User: The target is an HNH nuclease domain-containing protein from Sordariomycetes.

Target sequence: MVQLVTVALHHRDHFSVGNARRVFDKQAYHWSIMIIPEGGQSENCHSFDATDASHINPVTFRMNNPTMDWWFRSELDITPRRHEKLLGRIVIGEMPDEVSGEELGEFFQGIPLPLKNTNPQQSSVTWIMDAIQALQEKGWTHDFDLDRFKNFAVTYADEKMKGAEAEEPDLKFYESWKASVL

Starting minibinder: MPRRYLRISLVNQRGEEATFEGWDDDPEARAYRAFGSSPNDLMLLLAILLLDALGVTDEAPYDEAAELFQ

Co-folded model of the target and the binder:
Amino acid sequence: MVQLVTVALHHRDHFSVGNARRVFDKQAYHWSIMIIPEGGQSENCHSFDATDASHINPVTFRMNNPTMDWWFRSELDITPRRHEKLLGRIVIGEMPDEVSGEELGEFFQGIPLPLKNTNPQQSSVTWIMDAIQALQEKGWTHDFDLDRFKNFAVTYADEKMKGAEAEEPDLKFYESWKASVL
Amino acid sequence: MPRRYLRISLVNQRGEEATFEGWDDDPEARAYRAFGSSPNDLMLLLAILLLDALGVTDEAPYDEAAELFQ
Repeated sequence: MVQLVTVALHHRDHFSVGNARRVFDKQAYHWSIMIIPEGGQSENCHSFDATDASHINPVTFRMNNPTMDWWFRSELDITPRRHEKLLGRIVIGEMPDEVSGEELGEFFQGIPLPLKNTNPQQSSVTWIMDAIQALQEKGWTHDFDLDRFKNFAVTYADEKMKGAEAEEPDLKFYESWKASVL
Repeated sequence: MPRRYLRISLVNQRGEEATFEGWDDDPEARAYRAFGSSPNDLMLLLAILLLDALGVTDEAPYDEAAELFQ
């Protein structure tokens, strides 16, 4: 049995619409890796991303991550509908289902976090491209052009933002790589 | 604790007001925290929303704002 390797796209509210969508370009959406059990798409997914998120604790009024440092986020055994902002997931490969969420967490934690104050600016998209390269080295994704993939993924997210109807698949396969006996 | 970021209120042409505080109880500000928003991203978003509110249709001012907050 296999687990599906996907790139998940999430909307960022006002960032994802209008002039902000154009200006923020590929960063108008949030990007993550989501690992999906082949037989249990709606449960037992694992999510990994780099984020600079912060919040103010409403009780103590203290800010977590006040300097907006990048940090690695690992969420194991989740149900995707907890992520109300999830637009869709693009399948880029597969791995053995014997690879545990904990092993994946260690693998993705090894991907360098984005650096602040760089030119060009680094982001969650930067981290995802590095993660895909690491997945390619493991043989868990196919080799494909990363710039073309970025454009494909943003276009997919744009279509989902238009309220693409519920009959659209929850998953989209990149480059039709499924095995052919022909 | 003192606020570290601006509280920003924008009013559209219909008189509707939106308040953006990346670090406040405003429901819209909380929504942005789910997937990260750096101070530069929030400032650029503010600039874009301000240009929209002023009715700017040319892309150049938006592109200049983007270069300022890269």

All structures and binding outcomes here are computed predictions, not experimental measurements. What do the binder substitutions Y32L and E59D do?

Advisor: They make a poorer predicted binder. In the starting design, Tyr32 grazes target Arg12 and Glu59 forms a salt bridge with target Arg22. The variant cannot be placed reliably, so neither substitution can be singled out.

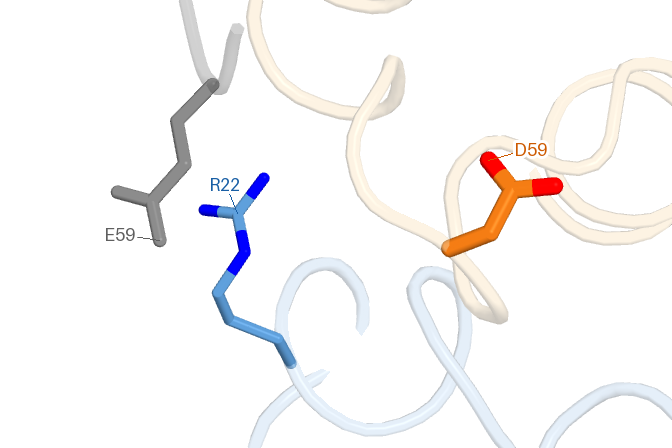
E59D beside target Arg22, with the old side chain gray, the new one orange and target residues blue. Each close-up shows one of several predicted models, with close polar atoms joined by dashes; the description keeps to bonds found in a majority of the models.

User: What about Y32L with S37A?

Advisor: This too is a poorer predicted binder. Alanine lacks the hydroxyl that lets binder Ser37 hydrogen-bond to target Arg12, but Tyr32 also changes, and no dependable pose emerges.

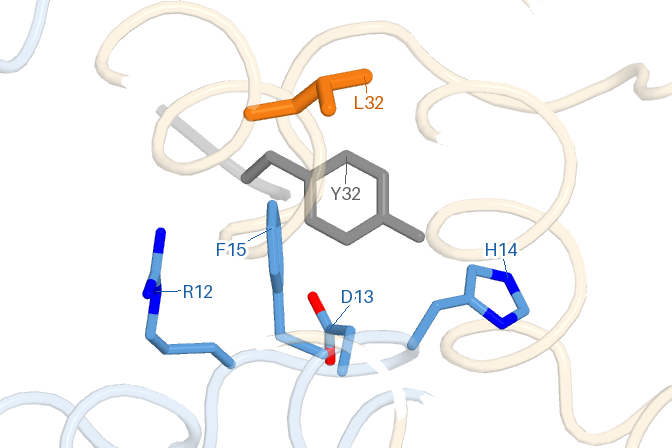
Y32L near target Arg12, Asp13, His14 and Phe15.

User: And Y32H, Y62H and Q70H?

Advisor: The result is a poorer predicted binder, with uncertain placement. Binder Tyr32 and Gln70 only brush the target, whereas Tyr62 packs against and hydrogen-bonds to target Asn19, which a shorter histidine may not reach.

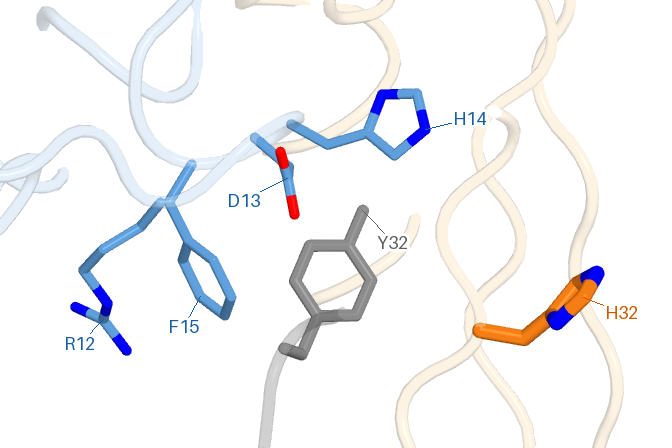
Y32H near target Arg12, Asp13, His14 and Phe15.

User: How do F20Y and R33Y fare?

Advisor: They give a comparable predicted binder, so the starting design remains the incumbent. Binder Phe20 and Arg33 lie against target His14 and His55, respectively. The pose shifts, and neither tyrosine finds a lasting contact.

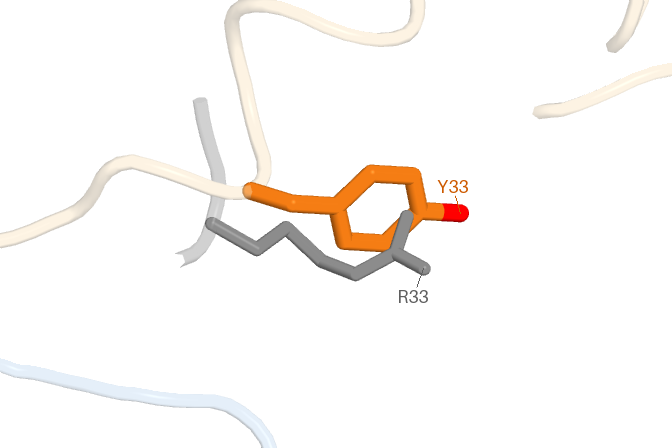
R33Y, with no target residue close enough to draw.

User: What happens with R30Q, D41E and E59D?

Advisor: This is a much better predicted binder and becomes the incumbent. Binder Glu41 keeps the salt bridge to target Arg12 and the packing against Phe15 and Phe24. Binder Asp59 still pairs with target Arg22, and position 30 has no steady contact either way.

The pose shifts to engage the binder's first strand: Ile8 meets target Arg73 and Glu75, and Ser9 bonds backbone to backbone with target Ser74. Glutamate's extra reach may permit this, though the step does not isolate it.

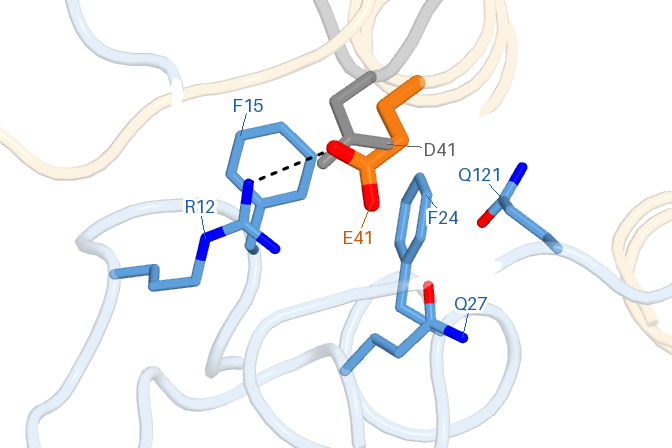
D41E among target Arg12, Phe15, Phe24, Gln27 and Gln121.

User: From there, what about A34G, E41D and E67A?

Advisor: They yield a much poorer predicted binder. Binder position 34 loses its backbone hydrogen bond to target Arg73, and the new Ile8 and Ser9 contacts vanish as the pose moves. Binder Asp41 still pairs with target Arg12 and adds a bond to Gln121, while position 67 stays uninvolved. Either the shorter acid or glycine's flexibility could be responsible.

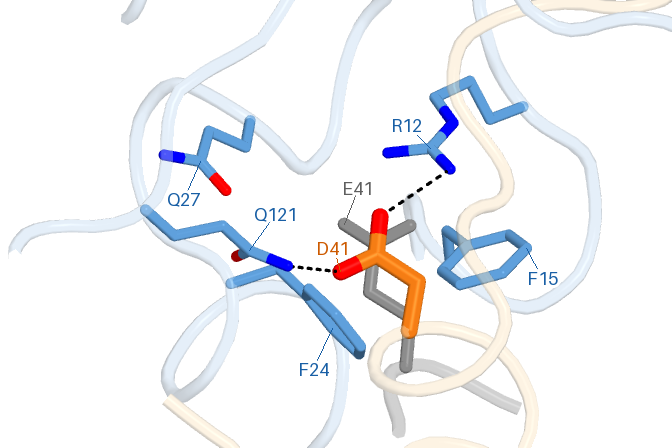
E41D among target Arg12, Phe15, Phe24, Gln27 and Gln121.

User: And E28H alone?

Advisor: It is a much poorer predicted binder, with no trustworthy pose. Binder Glu28 only skims target Asn57, so the contacts do not explain the drop.

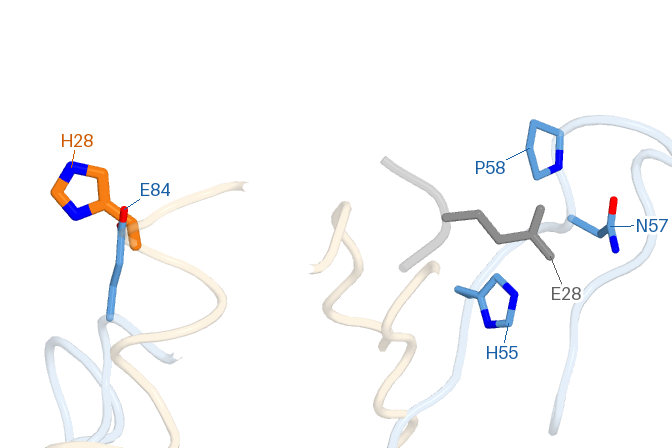
E28H near target His55, Asn57, Pro58 and Glu84.

User: What does N12R do?

Advisor: It makes a much poorer predicted binder. Binder Asn12 rests against target Trp71, but arginine finds no stable partner, and the shifted binder loses its Ile8 and Ser9 contacts. A long, charged side chain seems to fit this strand position badly.

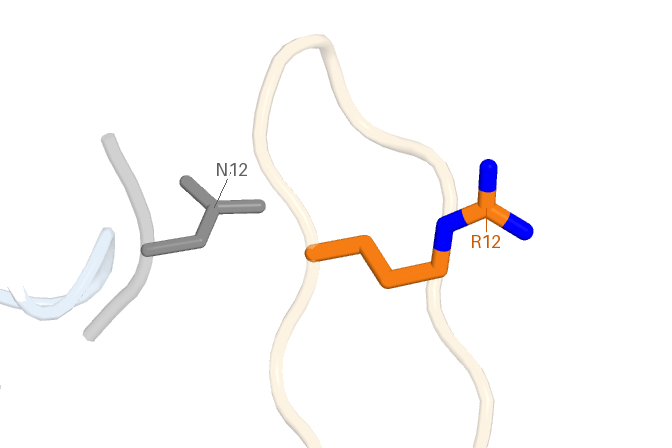
N12R, with no target residue close enough to draw.

User: How about Y32W, F35H and F69Y?

Advisor: That variant is a much poorer predicted binder and has no reliable placement. In the incumbent, Tyr32's backbone bonds to target Arg73, Phe35 sits against target His10, His30 and Lys85, and Phe69 meets target Phe24, Gln27 and Gln121. Added bulk at 32 or polarity at either phenylalanine could disturb the fit.

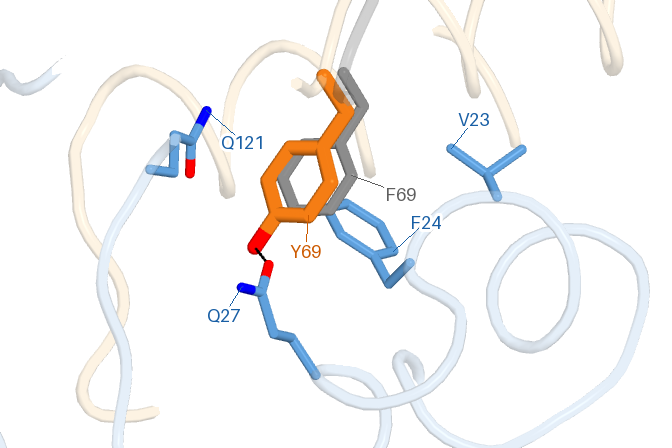
F69Y near target Val23, Phe24, Gln27 and Gln121.

User: And S37N, L45F and Y62S?

Advisor: Again a much poorer predicted binder results, with its pose unresolved. Binder Ser37 bonds to target Arg12, Leu45 nestles against target His14, Phe15 and Phe24, and Tyr62 covers target Asn19, Arg22 and Val23. The first two substitutions may crowd their sites, while the third removes a packing ring.

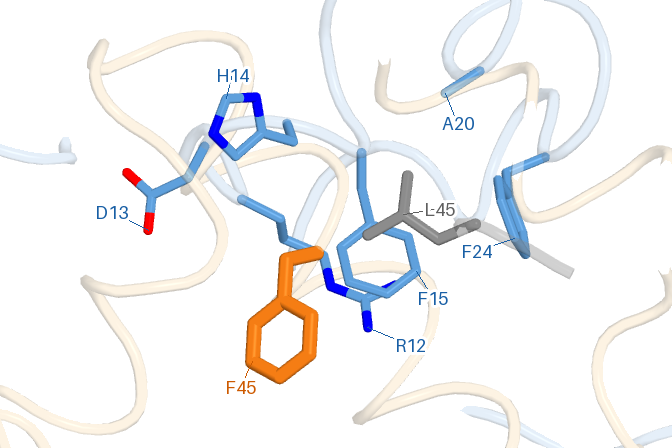
L45F near target His14, Phe15, Ala20 and Phe24.

User: What about R33W?

Advisor: It is a much poorer predicted binder. Binder Arg33 forms a salt bridge with target Glu75 and a hydrogen bond with His83. The variant has no convincing pose, plausibly because a bulky, neutral ring cannot replace that charge pairing.

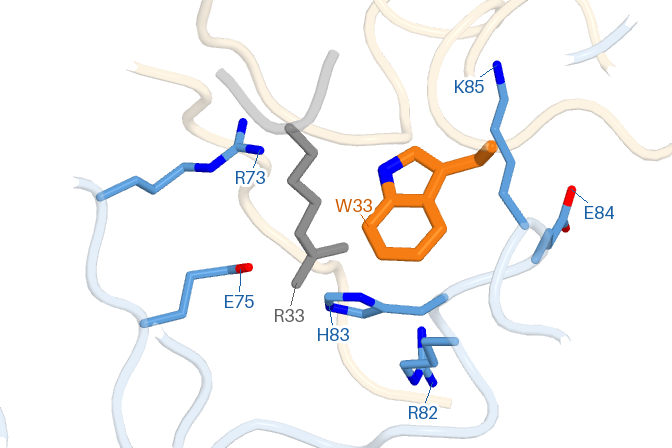
R33W near target Arg73, Glu75, His83 and Glu84.

User: What follows from R4Y, I8W and L45Y?

Advisor: They produce a much poorer predicted binder that cannot be placed with confidence. Binder Arg4 bonds to target Thr79, Ile8 lies against target Arg73 and Glu75, and Leu45 fits the target's aromatic patch around Phe15. Large rings may overfill any of these sites.

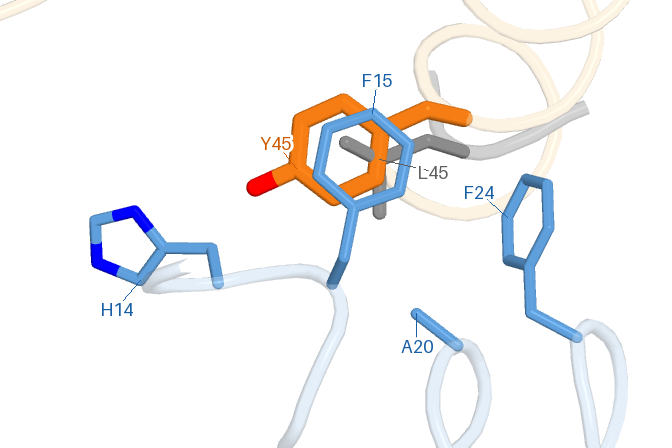
L45Y near target His14, Phe15, Ala20 and Phe24.

User: And D52F with A66L?

Advisor: This pair also gives a much poorer predicted binder, without a dependable pose. Phenylalanine cannot reproduce binder Asp52's hydrogen bond to target Asn19, and leucine may be too large where binder Ala66 meets target Val23.

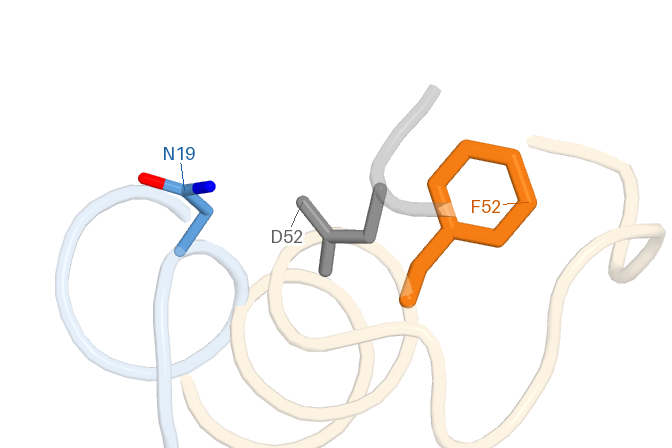
D52F beside target Asn19.

User: How do S9V, L10F and F35L fare?

Advisor: The variant is a poorer predicted binder. Binder position 9 loses its backbone bond to target Ser74, and position 10 leaves target Trp71 and Arg73. Binder Leu35 only grazes target Arg12 and Lys85, giving up the histidine packing. The binder's Ile8 and Val11 contacts also go as the pose shifts, suggesting that the strand disengages.

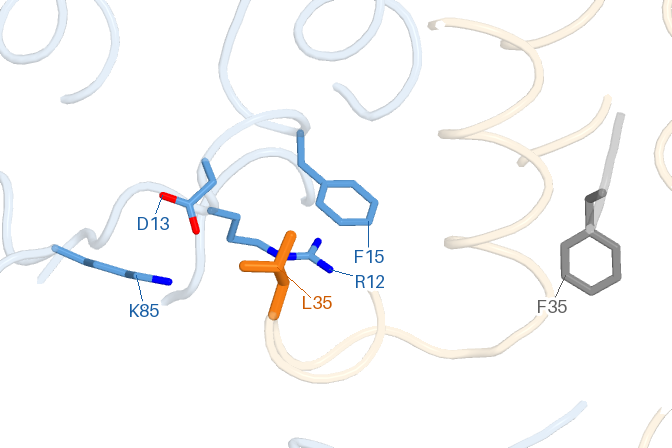
F35L near target Arg12, Asp13, Phe15 and Lys85.

User: What does M1K do?

Advisor: It gives a better predicted binder, the new incumbent. Binder Met1 leans on target Arg81, while lysine makes no steady contact here. Instead, binder Pro2's backbone bonds to that arginine, and binder Asp59 gains packing against target Arg22. Some packing by the binder's helices is lost, so the contacts only partly explain the gain.

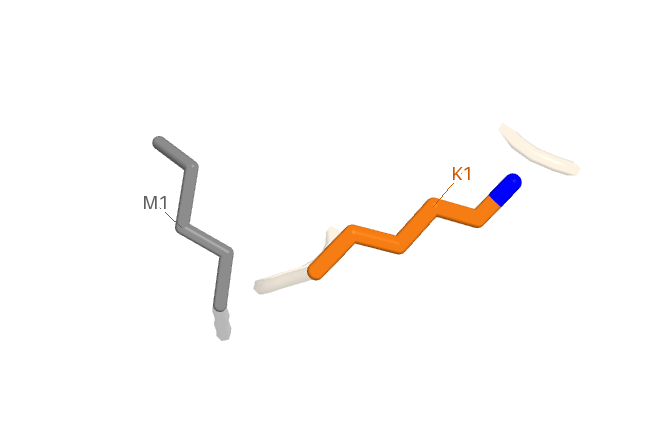
M1K, with no target residue close enough to draw.

User: What about P39D, A53E and E67R?

Advisor: Together they make a much poorer predicted binder. Binder Pro39 rests on target Met68, which aspartate hardly touches, and the shifted binder loses contacts at Pro2, Arg4 and Ile8. A charge probably suits methionine poorly, though binder positions 53 and 67, without steady contacts before or after, could matter indirectly.

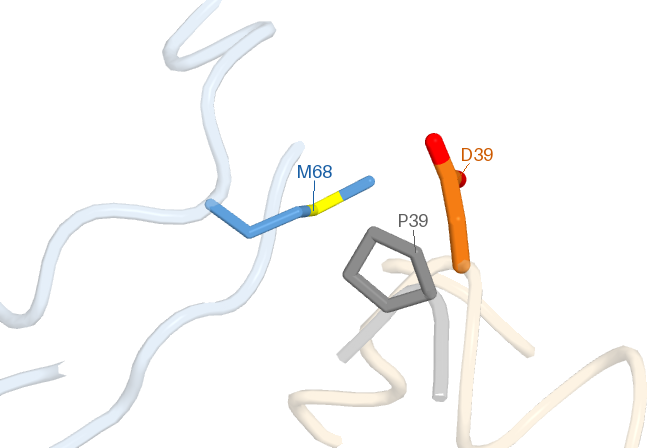
P39D beside target Met68.

User: And Y32L by itself?

Advisor: It is a much poorer predicted binder. Binder position 32 loses its backbone bond to target Arg73, Ile8 leaves the same arginine, and Pro2 releases target Arg81. Leucine has the same backbone atoms, so the tyrosine ring probably helps position them. This may also bear on the earlier steps that replace Tyr32.

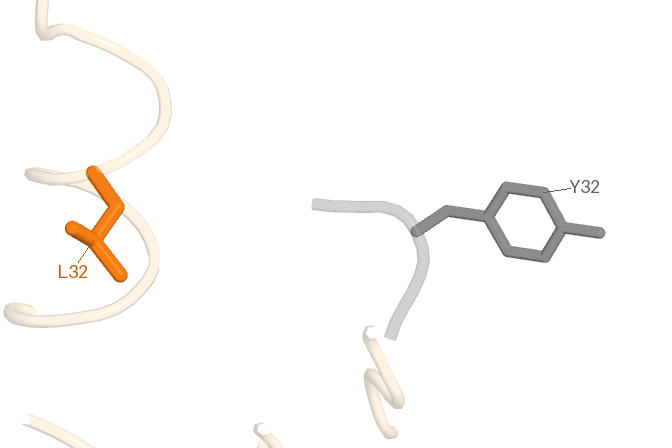
Y32L, with no target residue close enough to draw.

User: What happens with D24E and S37A?

Advisor: The outcome is a better predicted binder, which becomes the incumbent. Binder Glu24 gains a salt bridge to target Arg81, though like Asp24 it sits near the negatively charged target Glu84. Binder Ala37 loses the hydrogen bond to target Arg12 but still packs against Phe15. The longer acid may supply the gain, but neither substitution is tested alone.

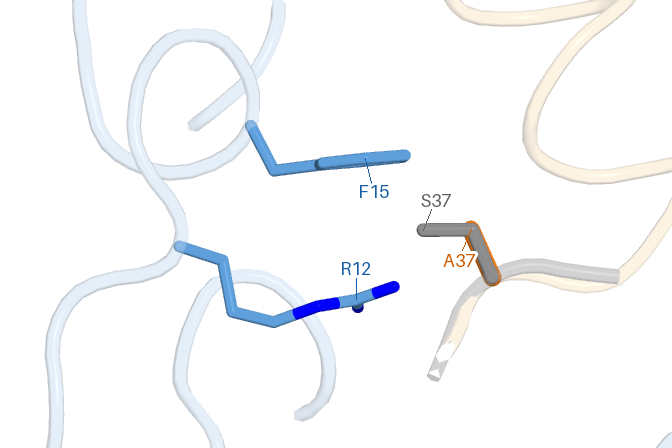
S37A beside target Arg12 and Phe15.

User: Which design is best overall, and what does this target want?

Advisor: The incumbent, carrying M1K, D24E, R30Q, S37A, D41E and E59D, is a much better predicted binder than the start.

Final sequence: KPRRYLRISLVNQRGEEATFEGWEDDPEAQAYRAFGASPNELMLLLAILLLDALGVTDDAPYDEAAELFQ

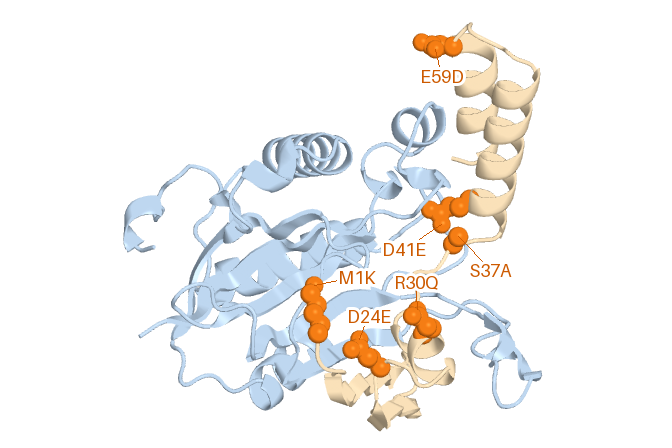
The final complex, with the target pale blue, the binder pale orange and side chains that differ from the start as orange spheres.

The predictions favor a binder strand whose Ser9 and Val11 pair with the backbone of target Ser74 and Phe72, flanked by moderately sized Ile8, Leu10 and Asn12. They also favor aliphatic binder residues at 44, 45 and 48 against the target's Phe15, Val23 and Phe24 patch, along with the binder's Tyr32, Phe35 and Pro39.

Around this packing, the favored design matches charges: binder Glu41 with target Arg12, binder Asp59 and Asp63 with target Arg22, binder Glu24 with target Arg81, and binder Arg33 with target Glu75 and Glu84. Binder Asp52 and Tyr62 hydrogen-bond to target Asn19.

The clearest substitutions to avoid are N12R, E28H, Y32L and R33W, each predicted to harm binding on its own. Larger rings at binder positions 8, 10 and 45, or a charge at 39, also look unfavorable, though that evidence comes only from combined substitutions.